Biochemist: What surface does the binder cover, and what are the starting sequences?

Structural biologist: It covers a largely helical face of the NIF system FeS cluster assembly NifU C-terminal domain-containing protein from Candidatus Babeliales, where hydrophobic side chains lie among polar ones. Every structure and outcome here is computed, and no affinity is measured.

Biochemist: The target sequence is: MGLVDNNQLLVQVRQELEQMQPYVQSHGGEIELVCVKDYNVVIRLKGACDTCPLSFYTVTFGLEQRLQKTINPAIRIIVED

The starting design, a 74-residue minibinder, is: SSESLKKFAKAVKKHAKEVTEEDMKFMAKILKENGMAEEFLDLLENIEPDEEAEASEEDAKELIANLREIINEQ

Predicted starting complex, target first:
Amino acid sequence: MGLVDNNQLLVQVRQELEQMQPYVQSHGGEIELVCVKDYNVVIRLKGACDTCPLSFYTVTFGLEQRLQKTINPAIRIIVED
Amino acid sequence: SSESLKKFAKAVKKHAKEVTEEDMKFMAKILKENGMAEEFLDLLENIEPDEEAEASEEDAKELIANLREIINEQ
């Protein structure tokens, strides 16, 4: 485990994001991880449901809470178009 | 944080008519994992939407009742 914290963060973010994909995909959408910079996790919400704000609000809230709790409370989700 | 939960509650209340049972089950899971279920229900009851409501007050009351039931099932 000599790798930097950023690599561990990236792996954990991907794991949490994958847990959210089935819910998003059931609404016709997709979550794309754009990058992780410091504690800012940048994602893009894509697909037929990009006009379904409820599912996106639910996912971004849930993802942020899980990452803050499991990894670091400074984590913020940034949604990029 | 409290602001994130408040923003989420406002969005859910605004779109209460569009909330499905699947949505509520997913919401309940997230809220219970974070110990926020009761605070969220209180917010839904007391917060006024800042935007034009797409849902009636009756839709919001039905949502709150249904979500509370799902939360209590576990």

Taking it as the current lead, what does the swap M27N do?

Structural biologist: Met27, in the binder's second helix, rests against target Leu54. The candidate is a poorer predicted binder. Asn27 hydrogen-bonds to target Thr58 instead, which probably fails to repay the loss of a flexible, nonpolar contact.

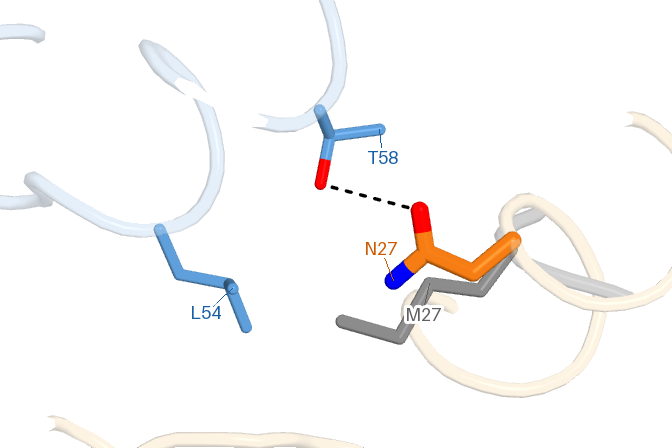
M27N near target Leu54 and Thr58, with the old side chain gray, the new one orange and target residues blue. The close-ups each come from a single predicted structure, whose polar contacts are dashed; the text follows the consensus of the predictions, so the two can differ.

Biochemist: What about S4E, in the first helix?

Structural biologist: Binder Ser4 touches target Phe61 and hydrogen-bonds to target Glu64. This swap gives a poorer predicted binder. Glu4 still reaches Phe61, but loses the hydrogen bond and puts a negative charge beside Glu64. A long, charged side chain may sit badly here.

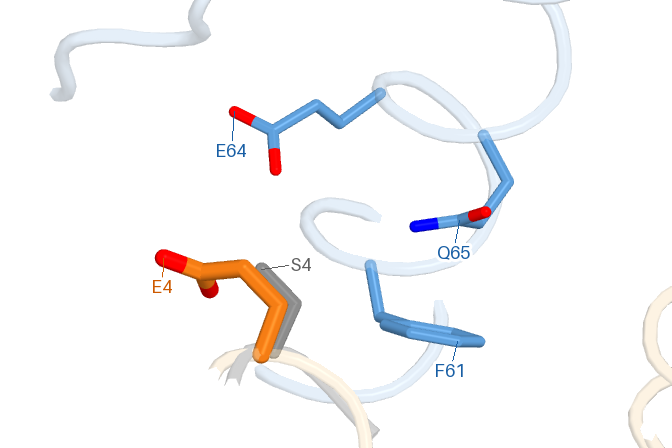
S4E with target Phe61, Glu64 and Gln65.

Biochemist: And V12A, further along that helix?

Structural biologist: Binder Val12 leans on target Leu54. Predicted binding is about the same with alanine. Ala12 still meets Leu54, so valine's branches seem dispensable. The current lead stays.

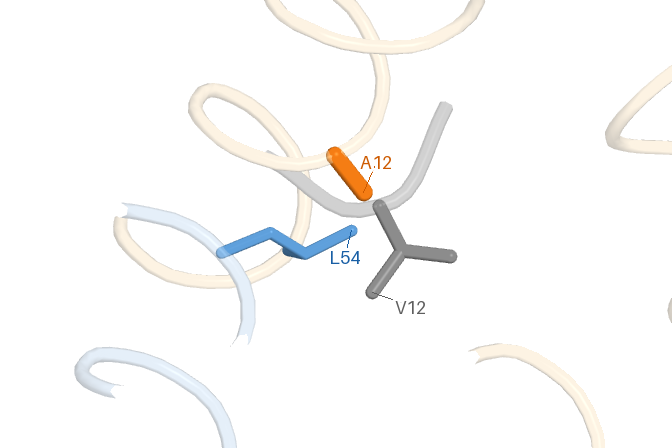
V12A beside target Leu54.

Biochemist: What happens with I30N?

Structural biologist: Ile30, in the binder's second helix, lies against target Phe61 and Gly62. The result is a far poorer predicted binder. It has no reliable modelled placement, so I can't describe new contacts. Burying a polar amide against this nonpolar patch is probably costly.

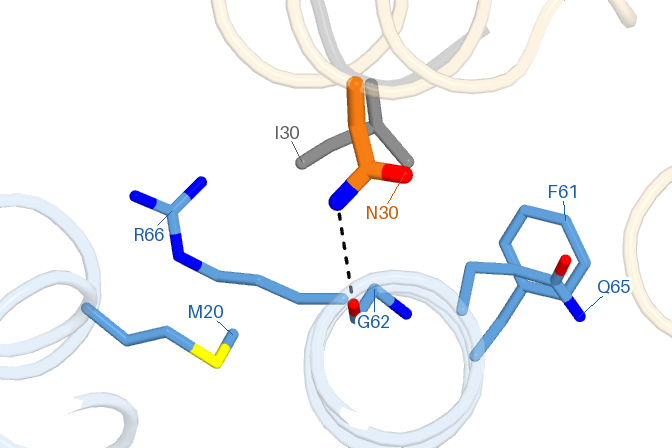
I30N with target Met20, Phe61, Gly62, Gln65 and Arg66.

Biochemist: How does E22D fare?

Structural biologist: Glu22, also in the binder's second helix, only grazes target Tyr23 and Ser26. The candidate is neither a better nor a poorer predicted binder. The shorter Asp22 makes no consistent target contact, and there was apparently little to lose.

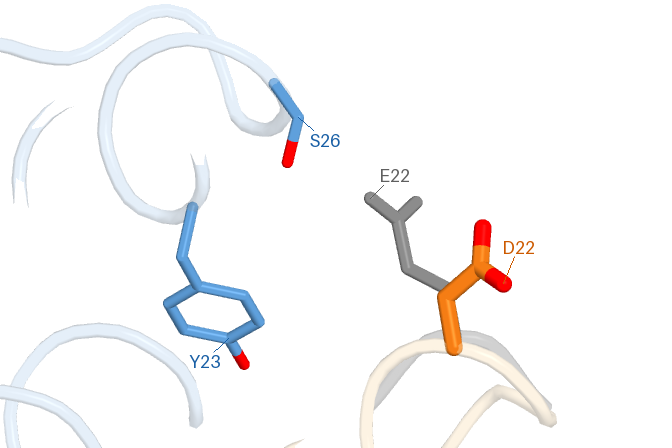
E22D near target Tyr23 and Ser26.

Biochemist: Back in the first helix, what about L5F?

Structural biologist: Binder Leu5 sits against target Phe61. The prediction hardly moves. Phe5 covers the same ring while nearby contacts reshuffle, suggesting that either hydrophobic side chain serves. Leucine stays.

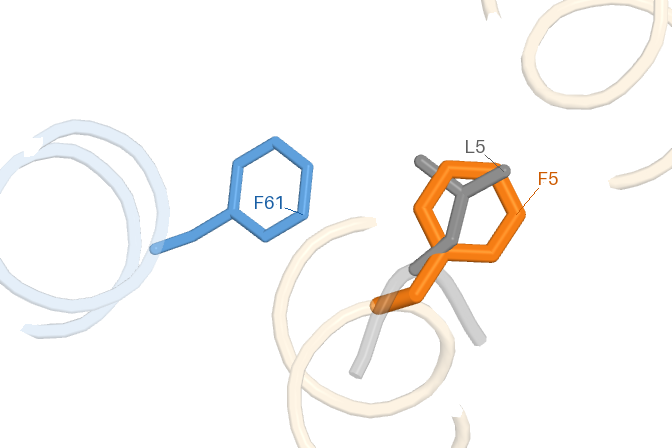
L5F beside target Phe61.

Biochemist: What does N34Y do?

Structural biologist: Asn34, in the binder's second helix, touches target Gln65. Tyrosine makes it a poorer predicted binder. Tyr34 reaches target Gln65, Arg66 and Lys69 and hydrogen-bonds to the Arg66 backbone, but binder Glu33 loses its backbone hydrogen bond to Lys69. The ring may disturb the local fit despite touching more.

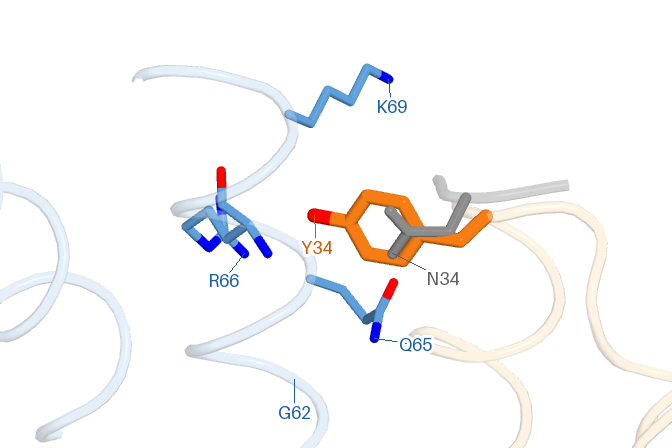
N34Y with target Gly62, Gln65, Arg66 and Lys69.

Biochemist: And F8L?

Structural biologist: Phe8, in the binder's first helix, spans target Tyr57, Thr58 and Phe61. This candidate is about level with the current lead in predicted binding. Leu8 keeps Tyr57 and Thr58, while binder Leu31 picks up Phe61, perhaps compensating for the missing ring. The swap isn't carried forward.

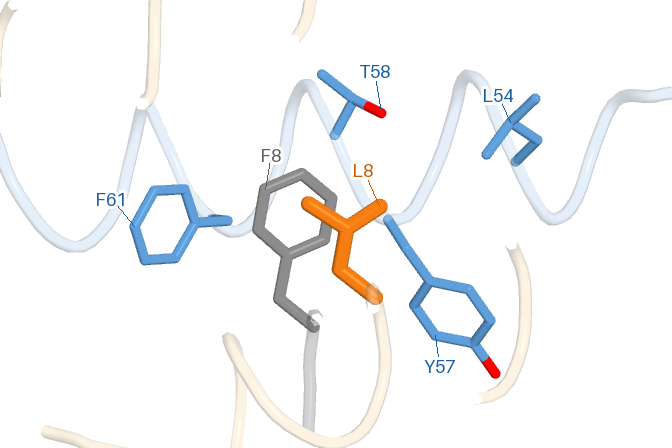
F8L with target Leu54, Tyr57, Thr58 and Phe61.

Biochemist: What about E22R, which reverses a charge?

Structural biologist: Binder Glu22 is still only brushing target Tyr23 and Ser26. Predicted binding is essentially unchanged. Arg22 touches Ser26 and hydrogen-bonds to it, but such a bond at the rim probably gains little over bonding to water. Glutamate stays.

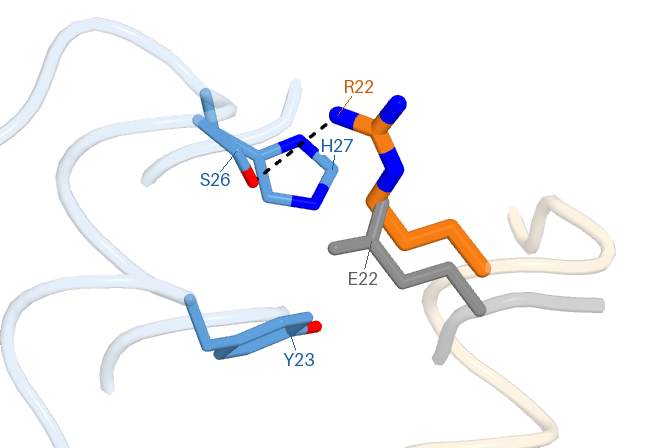
E22R with target Tyr23, Ser26 and His27.

Biochemist: What happens with E33W?

Structural biologist: Glu33, in the binder's second helix, forms a salt bridge with target Arg66 and a backbone hydrogen bond with target Lys69. The candidate is a better predicted binder and becomes the current lead. Trp33 lies against target Met20, Tyr23 and Arg66, with a backbone hydrogen bond to Arg66. Binder Phe26 also gains target Val24 and His27, and binder Ile30 gains Tyr23, although binder Asp23 loses its hydrogen bond to that tyrosine. Covering nonpolar surface with the broad indole ring probably outweighs the salt bridge.

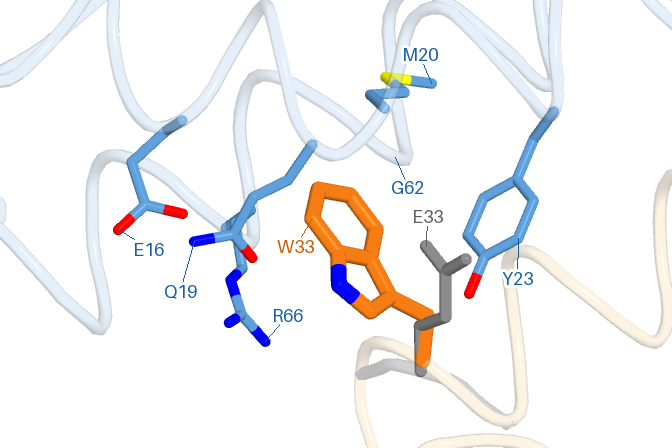
E33W, with the old binder laid onto the new pose, among target Glu16, Gln19, Met20, Tyr23, Gly62 and Arg66.

Biochemist: With Trp33 in the binder, what does S4K do?

Structural biologist: Binder Ser4 now only skims target Phe61 and Glu64. Lysine yields a poorer predicted binder, even though it lies against Glu64 and forms a salt bridge with it. The contacts don't explain that. Since both charges lose ground here, small size may matter more than charge pairing.

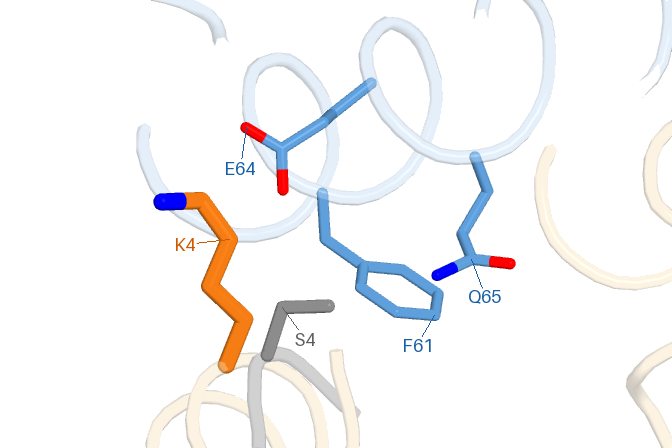
S4K with target Phe61, Glu64 and Gln65.

Biochemist: And N34H?

Structural biologist: In the current lead, binder Asn34 hydrogen-bonds to the backbone of target Gly62 and Arg66, touches Gln65 and makes a backbone hydrogen bond with Lys69. This is a far poorer predicted binder. His34 contacts Gly62, Gln65 and Arg66, but keeps only the hydrogen bond to Gly62. Binder Ile30 also loses target Met20 and Tyr23, and binder Trp33 its backbone bond to Arg66. As with tyrosine, a ring seems to fit less well than the compact amide.

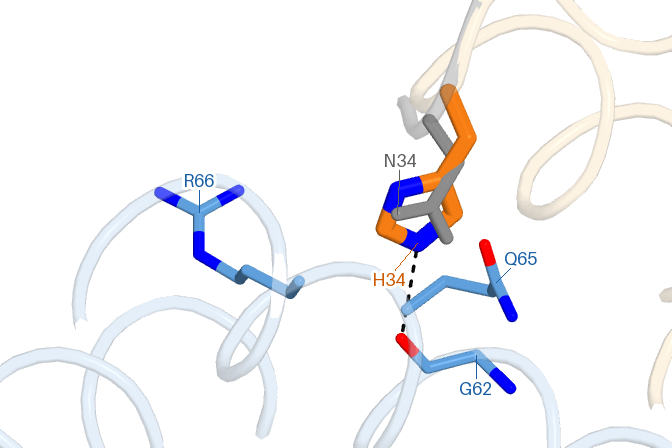
N34H with target Gly62, Gln65 and Arg66.

Biochemist: How does E22P fare?

Structural biologist: Binder Glu22 now makes only glancing contact with target His27. There is no appreciable change in predicted binding, and Pro22 stays just as peripheral. Proline is often tolerated near the start of a helix, which may apply here. The current lead stands.

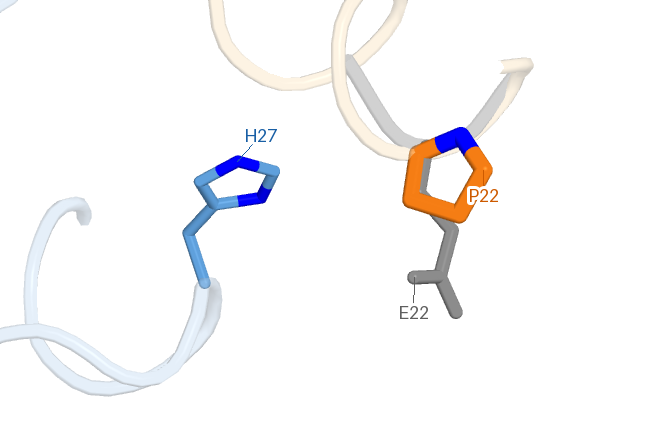
E22P near target His27.

Biochemist: What about F26V?

Structural biologist: Phe26, in the binder's second helix, nestles among target Tyr23, Val24, His27, Thr58 and Val59. A far poorer predicted binder results. Val26 reaches only His27, and binder Ile30 loses Tyr23. Valine is hydrophobic, but apparently too short to fill the space between these target helices.

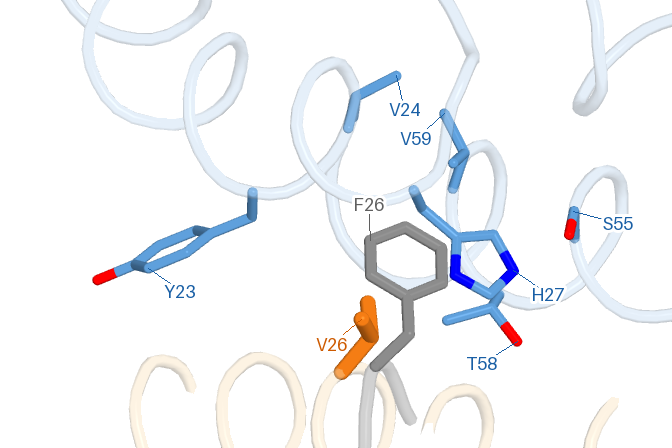
F26V with target Tyr23, Val24, His27, Ser55, Thr58 and Val59.

Biochemist: And M27F?

Structural biologist: Binder Met27 now lies just within reach of target Thr58. With phenylalanine, the candidate is a poorer predicted binder. Phe27 presses against target Leu54 and Thr58, but binder Val19 loses Leu54 and binder Trp33 loses target Tyr23. Taken with the asparagine result, this suggests the position suits something both nonpolar and pliable.

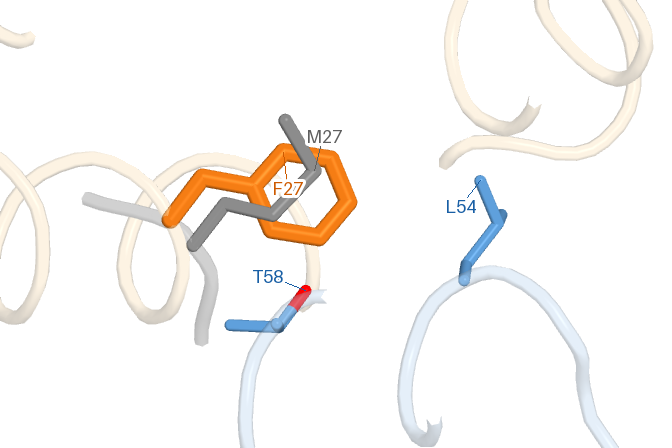
M27F with target Leu54 and Thr58.

Biochemist: What does M36Q do in the third helix?

Structural biologist: Binder Met36 rests on target Phe61 and Gln65. The swap leaves a poorer predicted binder. Gln36 hydrogen-bonds to Gln65 but gives up Phe61, and binder Asn34 loses its bond to the target's Arg66 backbone. An amide is probably a poor substitute for methionine beside an aromatic ring.

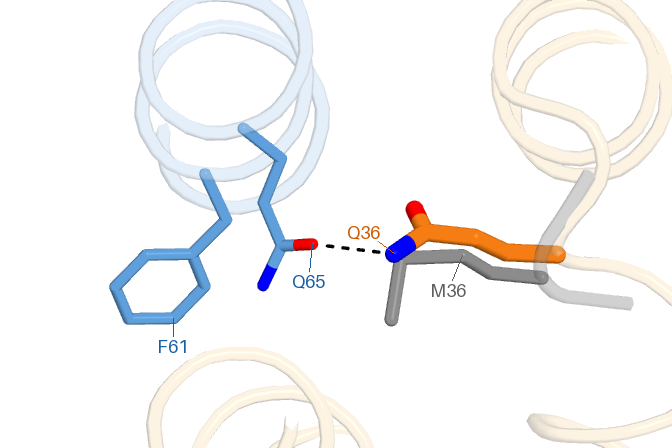
M36Q with target Phe61 and Gln65.

Biochemist: What happens with F26H?

Structural biologist: Binder Phe26 occupies the site lined by target Tyr23, Val24, His27, Thr58 and Val59. Histidine makes a far poorer predicted binder, with a placement too uncertain to read contacts from. Its ring is smaller and more polar, so, alongside valine, it suggests that this site needs both bulk and hydrophobicity.

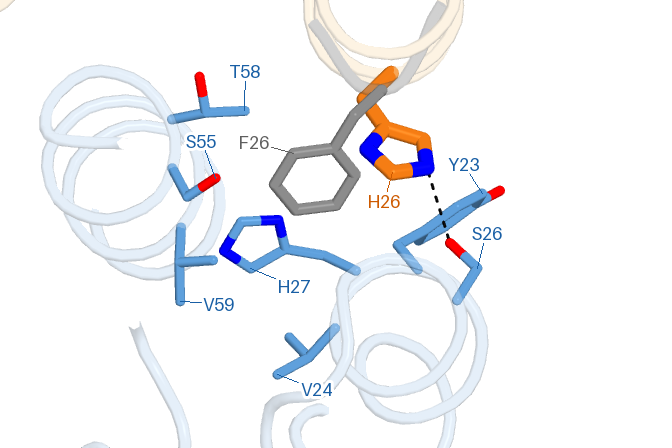
F26H with target Tyr23, Val24, Ser26, His27, Ser55, Thr58 and Val59.

Biochemist: And V19A?

Structural biologist: Val19, in the loop between the binder's first and second helices, sits against target Leu54. The candidate is a far better predicted binder and becomes the current lead. Ala19 scarcely reaches Leu54, while binder Ser4 regains target Phe61 and binder Trp33 adds a hydrogen bond to target Gln19. Less bulk may let the binder settle more closely, though the contacts don't fully explain so large a gain.

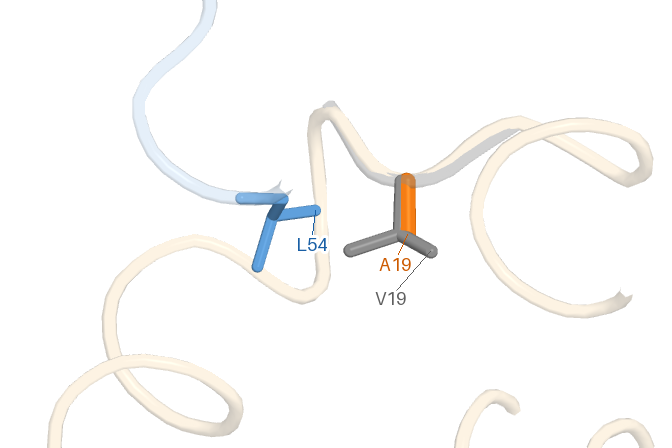
V19A beside target Leu54.

Biochemist: Which design is best overall?

Structural biologist: The one carrying E33W and V19A. It is a far better predicted binder than the start, and its interface is modelled with confidence.

Its sequence is: SSESLKKFAKAVKKHAKEATEEDMKFMAKILKWNGMAEEFLDLLENIEPDEEAEASEEDAKELIANLREIINEQ

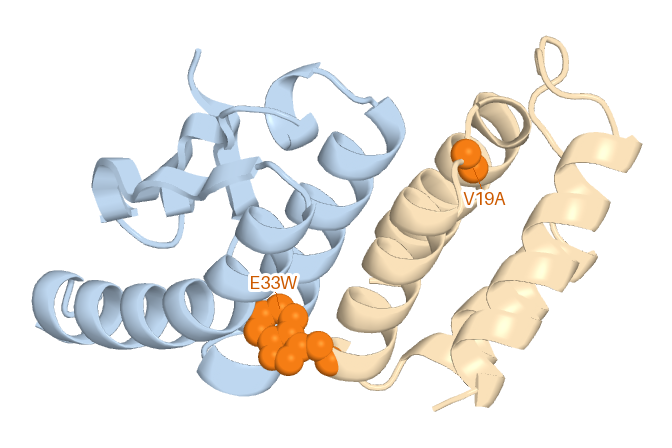
The whole final complex, with the target pale blue, the binder pale orange and side chains that differ from the start as orange spheres.

Biochemist: So what does this target want from a binder?

Structural biologist: The predictions favor a hydrophobic core supplied by the binder's second helix. Binder position 26 wants a large nonpolar ring among target Tyr23, Val24, His27, Thr58 and Val59. Position 30 wants a hydrophobic side chain like isoleucine against target Met20, Tyr23 and Thr58, and position 33 favors tryptophan across target Gln19, Met20, Tyr23 and Arg66. Beside them, binder Asn34 offers a compact amide to the target backbone.

Around that core, the predictions favor methionine at binder positions 27 and 36, by target Thr58 and Phe61 respectively, and small residues at binder positions 4 and 19. Binder positions 5, 8 and 12 tolerate the nonpolar alternatives tried, and position 22 is indifferent to the swaps made there.

They argue against polar replacements at binder positions 26, 27, 30 and 36, a smaller side chain at 26, rings at 27 and 34, and long charged residues at 4. An added hydrogen bond or salt bridge is not enough by itself to improve predicted binding on this surface.